Minibinder designs against an L,D-TPase catalytic domain-containing protein

The target is an L,D-TPase catalytic domain-containing protein from Alphaproteobacteria.

Target sequence: MLTEDAAMATNVSSLFYASVLAAASTVAVWFQTSTSSAATEIASHILVDKSDRRLSLMQGQTILATFPIALGGAPEGHKSEEGDQRTPEGRYRIDWRNDKSAYHLSLHISYPDAADIARAEASGKNPGGMIMIHGQRNYLGWLAYLTQRFDWTDGCIAVTNADMDIIWNSVPDGTPIEITP

Starting binder sequence: MRRRYSPYDYAYFIRRYRRYARRYGFPLSEYNLYRFLRALSARYRLPLTPADIENMYYYYRFERRA

Here is the predicted structure of the unmutated complex.
Amino acid sequence: MLTEDAAMATNVSSLFYASVLAAASTVAVWFQTSTSSAATEIASHILVDKSDRRLSLMQGQTILATFPIALGGAPEGHKSEEGDQRTPEGRYRIDWRNDKSAYHLSLHISYPDAADIARAEASGKNPGGMIMIHGQRNYLGWLAYLTQRFDWTDGCIAVTNADMDIIWNSVPDGTPIEITP
Amino acid sequence: MRRRYSPYDYAYFIRRYRRYARRYGFPLSEYNLYRFLRALSARYRLPLTPADIENMYYYYRFERRA
Repeated sequence: MLTEDAAMATNVSSLFYASVLAAASTVAVWFQTSTSSAATEIASHILVDKSDRRLSLMQGQTILATFPIALGGAPEGHKSEEGDQRTPEGRYRIDWRNDKSAYHLSLHISYPDAADIARAEASGKNPGGMIMIHGQRNYLGWLAYLTQRFDWTDGCIAVTNADMDIIWNSVPDGTPIEITP
Repeated sequence: MRRRYSPYDYAYFIRRYRRYARRYGFPLSEYNLYRFLRALSARYRLPLTPADIENMYYYYRFERRA
């Protein structure tokens, strides 16, 4: 029993060591053969510019894509309470998602954070929540050419269903998002 | 096999929330609904995901506006 465990541990260490040395020799072959992947480009972070009504998918400093967005009906200022129709400002993350959303697809933005909660409660208010990036209301996606001319949400960030499909495929859970005025 | 919730289930949970809010004198709000559903899921180990709660949340919002 102990000799098998020691041999397995030794074998694992040898395999890692051999892999490192072999990788130096075979890395060029692997780089040469890793081609033709039709992988969707993955964003490293999302930038939302509220004043320009733009959402950009970023990979480092490179813009992968930019989409027009609609905001909450009171689009100026950081969200401070439930019902204020403001879209949050600041740094958040995409923390979960819903492929069965009433709005086609949704990515949840991690509003409210602890600071948001503390500020709202200091004023005797609820901070709100359920701030998403999402598409159009189900069965109404064909109206996007009209709806997207207005800031029609209760604070969410809305796009066309086609744009939401691209965002969905490019943004994993955990992706940072920065929302600026 | 994960439980799938229907609009009938959404209505059931919304009725439970309203009864709870009336009983304890809490204001009805979307934030309190979210907190209620999270607490209910944790206490009874219900398989409610955040996505399920989003769907119940929008059902509640649409019902209020209808």

All structures and all effects on binding here are computed, not measured, and each outcome reflects how a structure prediction model judges the interface.

Design 1. The starting binder, which is the first reference, takes two mutations in helix 3: E to Q at position 54 and R to V at position 61. The result is a predicted loss. In the reference, binder E54 lies against target W96, N98 and M132 and hydrogen bonds to N98, S101 and S106, while binder R61 forms a salt bridge with target D154. The variant has no reliable placement on the target. Valine cannot keep the salt bridge and glutamine alters the hydrogen bonding, so either could be responsible.

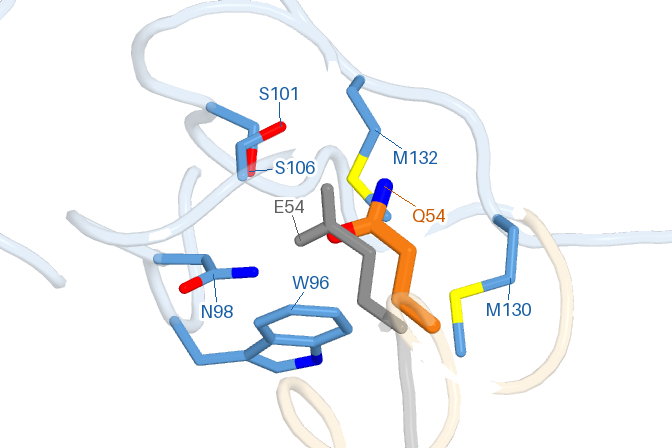
E to Q at position 54, overlaid on the reference pose, with the old side chain in gray, the new one in orange and target residues including W96, N98, S101 and S106 in blue. Throughout, dashed lines are the polar contacts of just the one model drawn; only those that persist from model to model count as bonds in the text.

Design 2. The mutations are Y to H at position 58 and F to L at position 62, both in helix 3. This design is predicted to bind more weakly than the reference. Both original rings rest on target A102 and Y103, and binder F62 also reaches target R137. Smaller side chains may cover this patch less well, but the new pose is uncertain and the two effects cannot be separated.

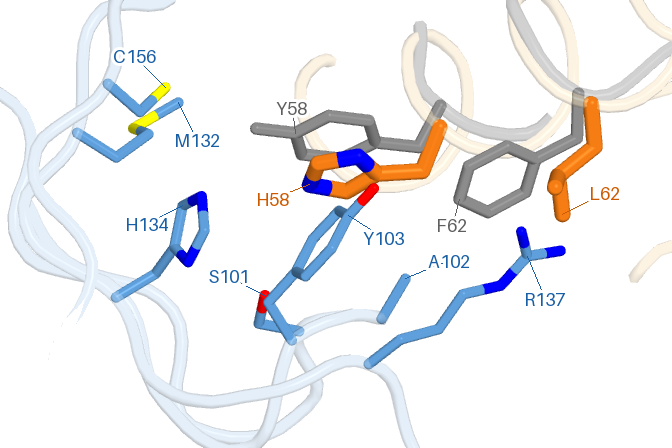
Y to H at position 58 and F to L at position 62, overlaid on the reference pose beside target A102, Y103 and R137.

Design 3. E to R at position 30, in helix 2, is paired with F to Y at position 62. Together they give a predicted loss. Binder E30 makes a backbone hydrogen bond with target E82, although their negative charges sit close together. Arginine should in principle relieve that repulsion, while tyrosine adds a hydroxyl to the ring that meets target A102, Y103 and R137. No dependable pose emerges to show which change is unwelcome.

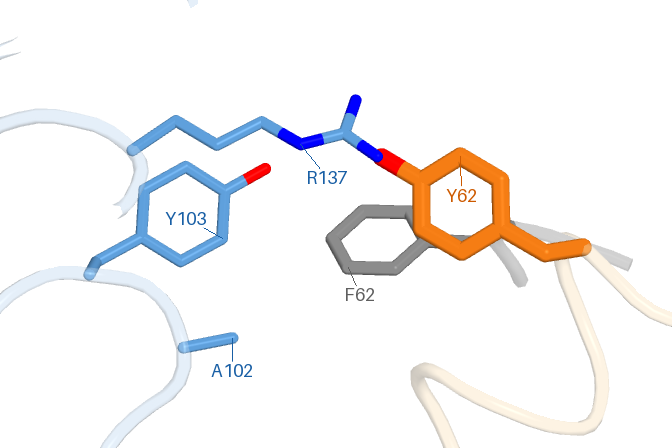
F to Y at position 62, overlaid on the reference pose with target A102, Y103 and R137.

Design 4. Y to W at position 31, in helix 2, comes with R to N at position 65, near the end of helix 3. The pair brings a predicted gain, and both mutations enter the reference. Like the tyrosine, binder W31 has a backbone hydrogen bond with target E82 and touches N126 and P127. It gives up target G128 but reaches P112 and I117. Elsewhere, binder A51 gains a backbone hydrogen bond with target N98. Position 65 has no lasting contact before or after, so wider nonpolar packing by the indole is the likelier cause, though it is not tested alone.

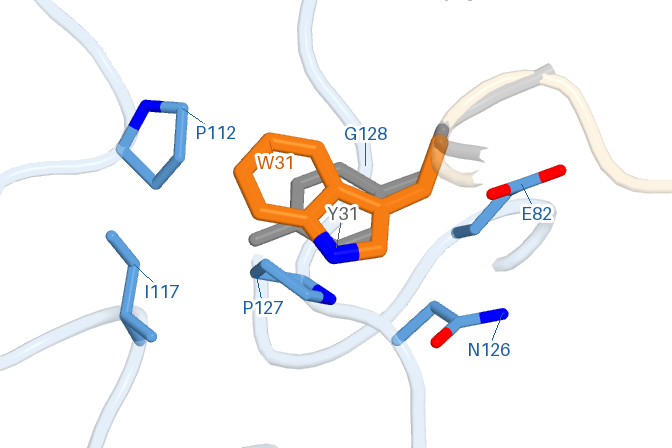
Y to W at position 31, with target E82, P112, I117, N126, P127 and G128.

Design 5. The single mutation is E to F at position 54. The predicted loss is large. Phenylalanine cannot make any of the glutamate's hydrogen bonds to target N98, S101 and S106, and the binder no longer settles into a credible pose. A bulky ring with no polar atoms probably suits this partly polar site poorly.

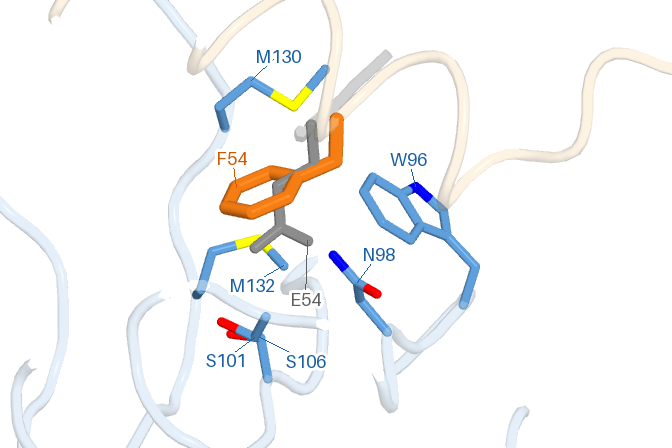
E to F at position 54, among target W96, N98, S101, S106, M130 and M132.

Design 6. This design combines S to N at position 29, in the loop before helix 2, with E to H at position 54. It is predicted to bind much more weakly. In the reference, binder S29 hydrogen bonds to target N126, and binder E54 to target N98, S101 and S106. Disturbing both polar sites at once may be the cause, but the modelled complex is too uncertain to show what either new residue does.

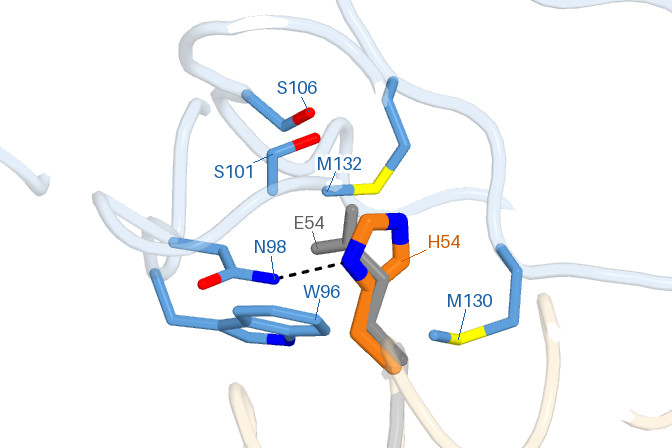
E to H at position 54, near target W96, N98, S101 and S106.

Design 7. Y to N at position 24, in helix 1, accompanies E to H at position 54. The outcome is a predicted loss. Binder H54 sits against target W96, M130 and M132 and keeps a hydrogen bond to N98, but the bonds to S101 and S106 are gone. Binder W31 also loses touch with target I117. Histidine thus appears to fit, with the missing hydrogen bonds a plausible cost. Neither residue at position 24 contacts the target consistently, although an effect through the binder's fold remains possible.

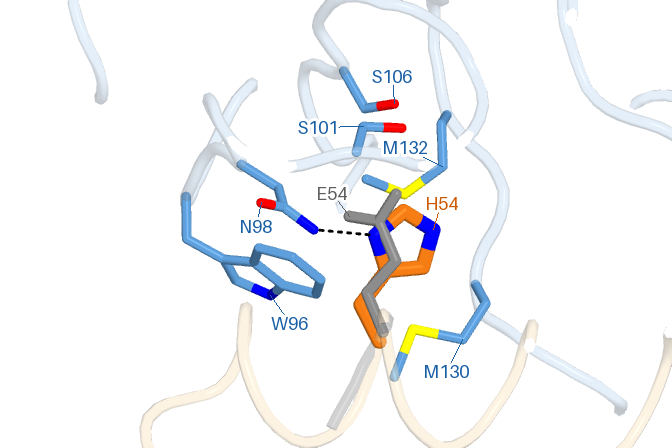
E to H at position 54, with target W96, N98, S101, S106, M130 and M132.

Design 8. S to L at position 29 is made alone. Binding is predicted to be weaker than for the reference. Leucine lacks the hydroxyl with which serine can hydrogen bond to target N126, and the variant cannot be placed with confidence. The cost may come from that bond, or just as well from putting a larger, nonpolar side chain in the loop leading into helix 2.

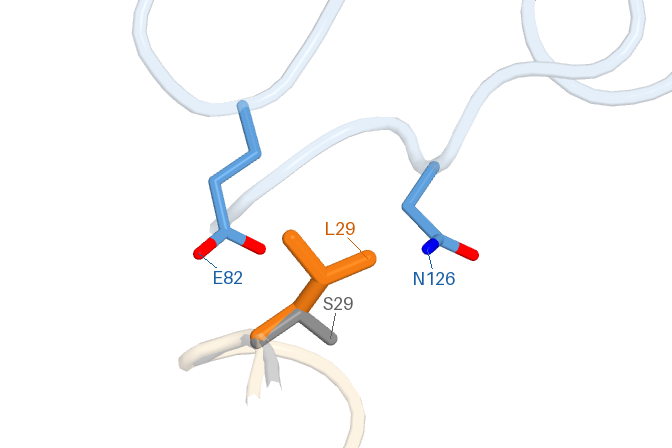
S to L at position 29, beside target E82 and N126.

Design 9. The mutation is E to K at position 30. It produces a large predicted loss. In the reference, binder E30 lies against target E82 and shares a backbone hydrogen bond with it, despite the like charges. Lysine would seem a natural partner for E82, yet it yields no trustworthy pose. The contacts do not explain this, but as in design 3, a positive charge here brings no evident benefit.

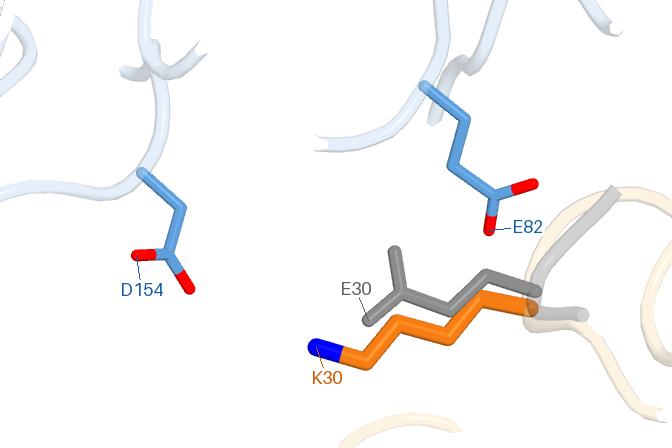
E to K at position 30, with target E82 and D154.

Design 10. Helix 3 takes P to I at position 50 and N to F at position 55. The design is predicted to bind far more weakly. Binder P50 normally rests on target W96, and binder N55 hydrogen bonds to target N98. Phenylalanine cannot supply that bond, and replacing proline may alter both the start of the helix and its fit to W96. Without a reliable pose, neither mutation can be singled out.

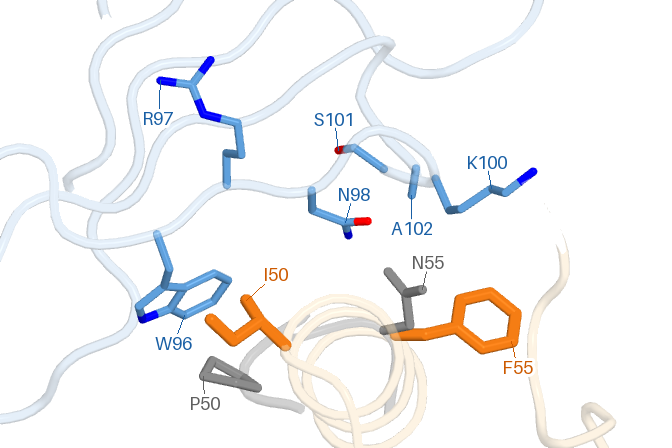
P to I at position 50 and N to F at position 55, along the target stretch that includes W96, R97 and N98.

Design 11. A to V at position 51, in helix 3, is the only mutation. A large predicted loss follows. Binder A51 sits against target N98 and makes a backbone hydrogen bond with it, whereas the valine variant has no well-defined placement. There is probably little room at this close approach for a branched side chain, and valine is also less favorable in a helix.

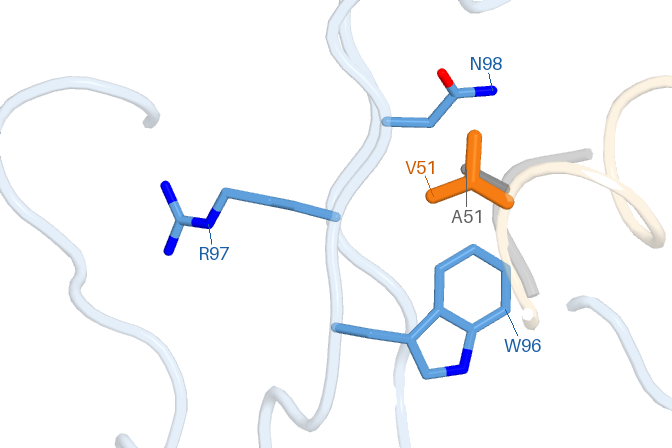
A to V at position 51, next to target W96, R97 and N98.

Design 12. E to Y at position 30 is combined with E to R at position 54. Predicted binding is much weaker. The original glutamates contact target E82 and the site around target W96 and N98, respectively, and the new contacts cannot be established. Arginine may be too long for the space at position 54, and tyrosine may fit poorly beside E82, but their shares are unknown.

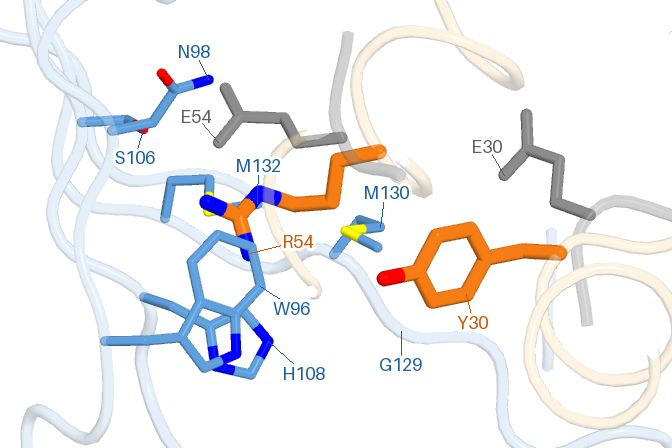
E to R at position 54 and E to Y at position 30, overlaid on the reference pose, with target W96, N98, M130 and M132 among the residues drawn.

Design 13. E to Y at position 30 now comes with E to F at position 54. This too is a large predicted loss, with no convincing pose. Phenylalanine again removes the side-chain hydrogen bonds to target N98, S101 and S106. Since that mutation alone is very costly in design 5, this result says little about tyrosine next to target E82.

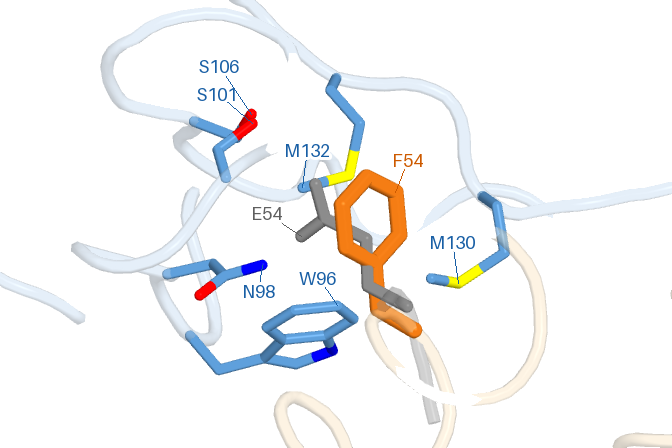
E to F at position 54, shown with target W96, N98, S101 and S106.

Design 14. The mutations are Y to K at position 34, in helix 2, and A to G at position 51. The binder is predicted to bind far more weakly. In the reference, binder Y34 leans on target M130 and binder A51 on target N98. Lysine would bring a charge to a nonpolar contact, while glycine removes a methyl group and tends to loosen helices. Either could account for the result, and the variant's pose is unresolved.

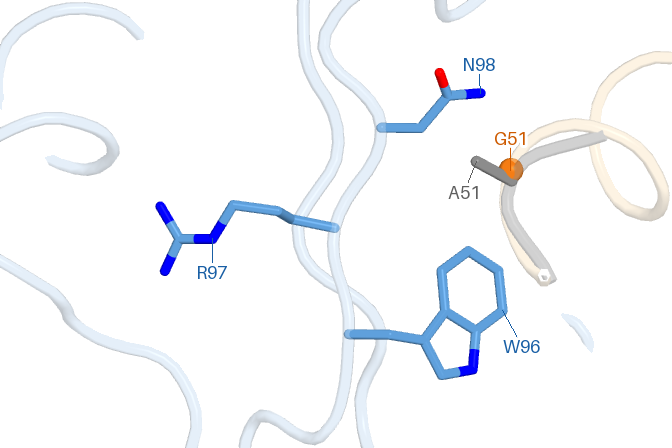
A to G at position 51, overlaid on the reference pose beside target W96, R97 and N98.

Design 15. E to H at position 54 is paired with Y to E at position 58, one helical turn away. The combination is predicted to bind more tightly and becomes the reference. Binder H54 again meets target W96, M130 and M132 and hydrogen bonds to N98. Where binder Y58 lay on target A102 and Y103, E58 touches target S101 and A102 and hydrogen bonds to S101 and the backbone of A102. Binder A51 loses its backbone bond with target N98. Comparison with design 7 suggests that E58 restores the bond to S101 that histidine gives up, though E58 is not tested alone.

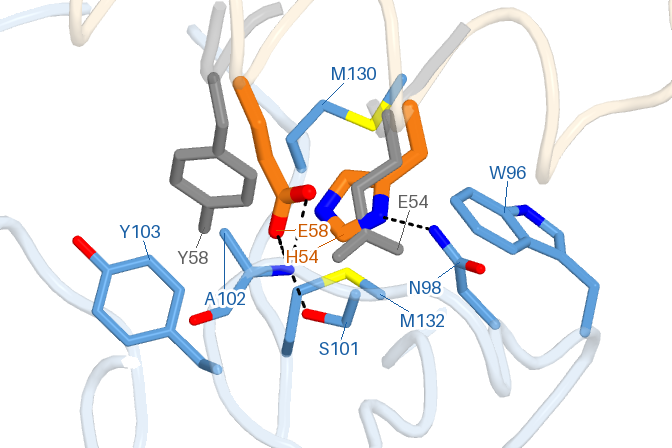
E to H at position 54 and Y to E at position 58, with target W96, N98, S101, A102, Y103, M130 and M132.

Design 16. Y to V at position 34 is made alone. It gives a predicted gain and is carried into the reference. Valine contacts target M130 just as tyrosine does, so the contacts offer no clear explanation. A compact nonpolar side chain may simply sit more comfortably against the methionine.

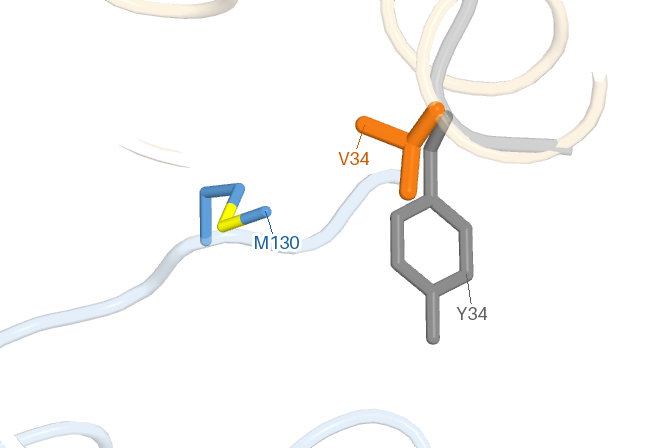
Y to V at position 34 beside target M130, with the previous binder overlaid on the new pose.

Design 17. The mutation is E to M at position 30. This design is predicted to bind more tightly and replaces the reference. Binder M30 keeps both the packing and the backbone hydrogen bond with target E82, without the like charge. Binder W31 picks up target G128 and binder R61 gains a hydrogen bond to target Y103, while binder S29 loses its bond to target N126. Relief of repulsion probably helps, but lysine also removes the negative charge and fares badly, so methionine's neutral, flexible chain seems to matter too.

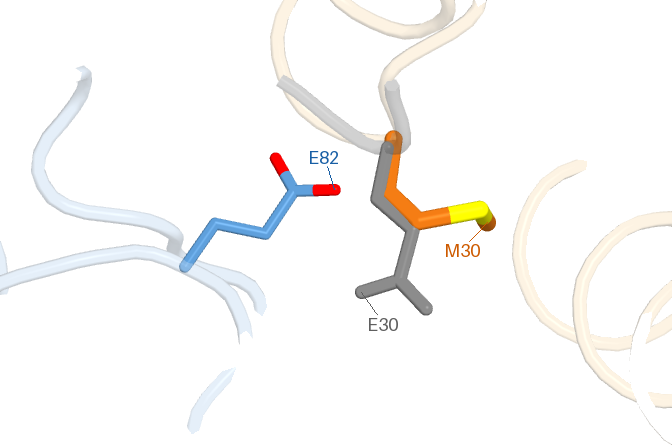
E to M at position 30, beside target E82.

Design 17 is the best overall, with a large predicted gain over the starting binder and a confidently modelled interface. It carries E to M at position 30, Y to W at position 31, Y to V at position 34, E to H at position 54, Y to E at position 58 and R to N at position 65.

Final binder sequence: MRRRYSPYDYAYFIRRYRRYARRYGFPLSMWNLVRFLRALSARYRLPLTPADIHNMYEYYRFERNA

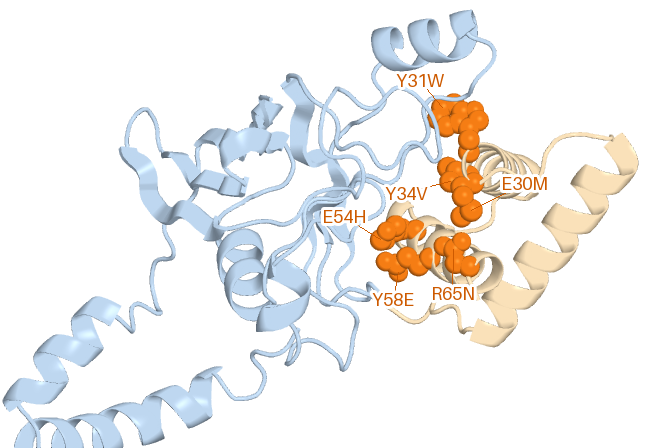
The whole final complex, with the target in pale blue, the binder in pale orange and the side chains that differ from the start as orange spheres.

Against this target, the predictions favor a largely nonpolar face on binder helix 2: a neutral, flexible methionine at position 30 against target E82, a broad aromatic ring at position 31 reaching target P112, I117 and N126 to G128, and a compact hydrophobic residue at position 34 on target M130.

On helix 3 they favor hydrogen bonding surrounded by close packing. Histidine at position 54 and glutamate at position 58 are preferred as a pair, which between them bond to target N98, S101 and the A102 backbone. Alanine suits position 51, close to target N98. The best design also retains binder P50 on target W96, binder N55 bonded to target N98, binder Y57 on target M130, binder R61 paired with target D154, and binder F62 on target A102, Y103 and R137. None of these is mutated alone, so their individual importance is less certain.

The predictions disfavor lysine at position 30 despite the nearby acid, leucine at position 29, valine at position 51 and phenylalanine at position 54. They also favor judging neighboring positions together, since histidine at position 54 appears in a predicted gain only when position 58 takes over the hydrogen bond to target S101.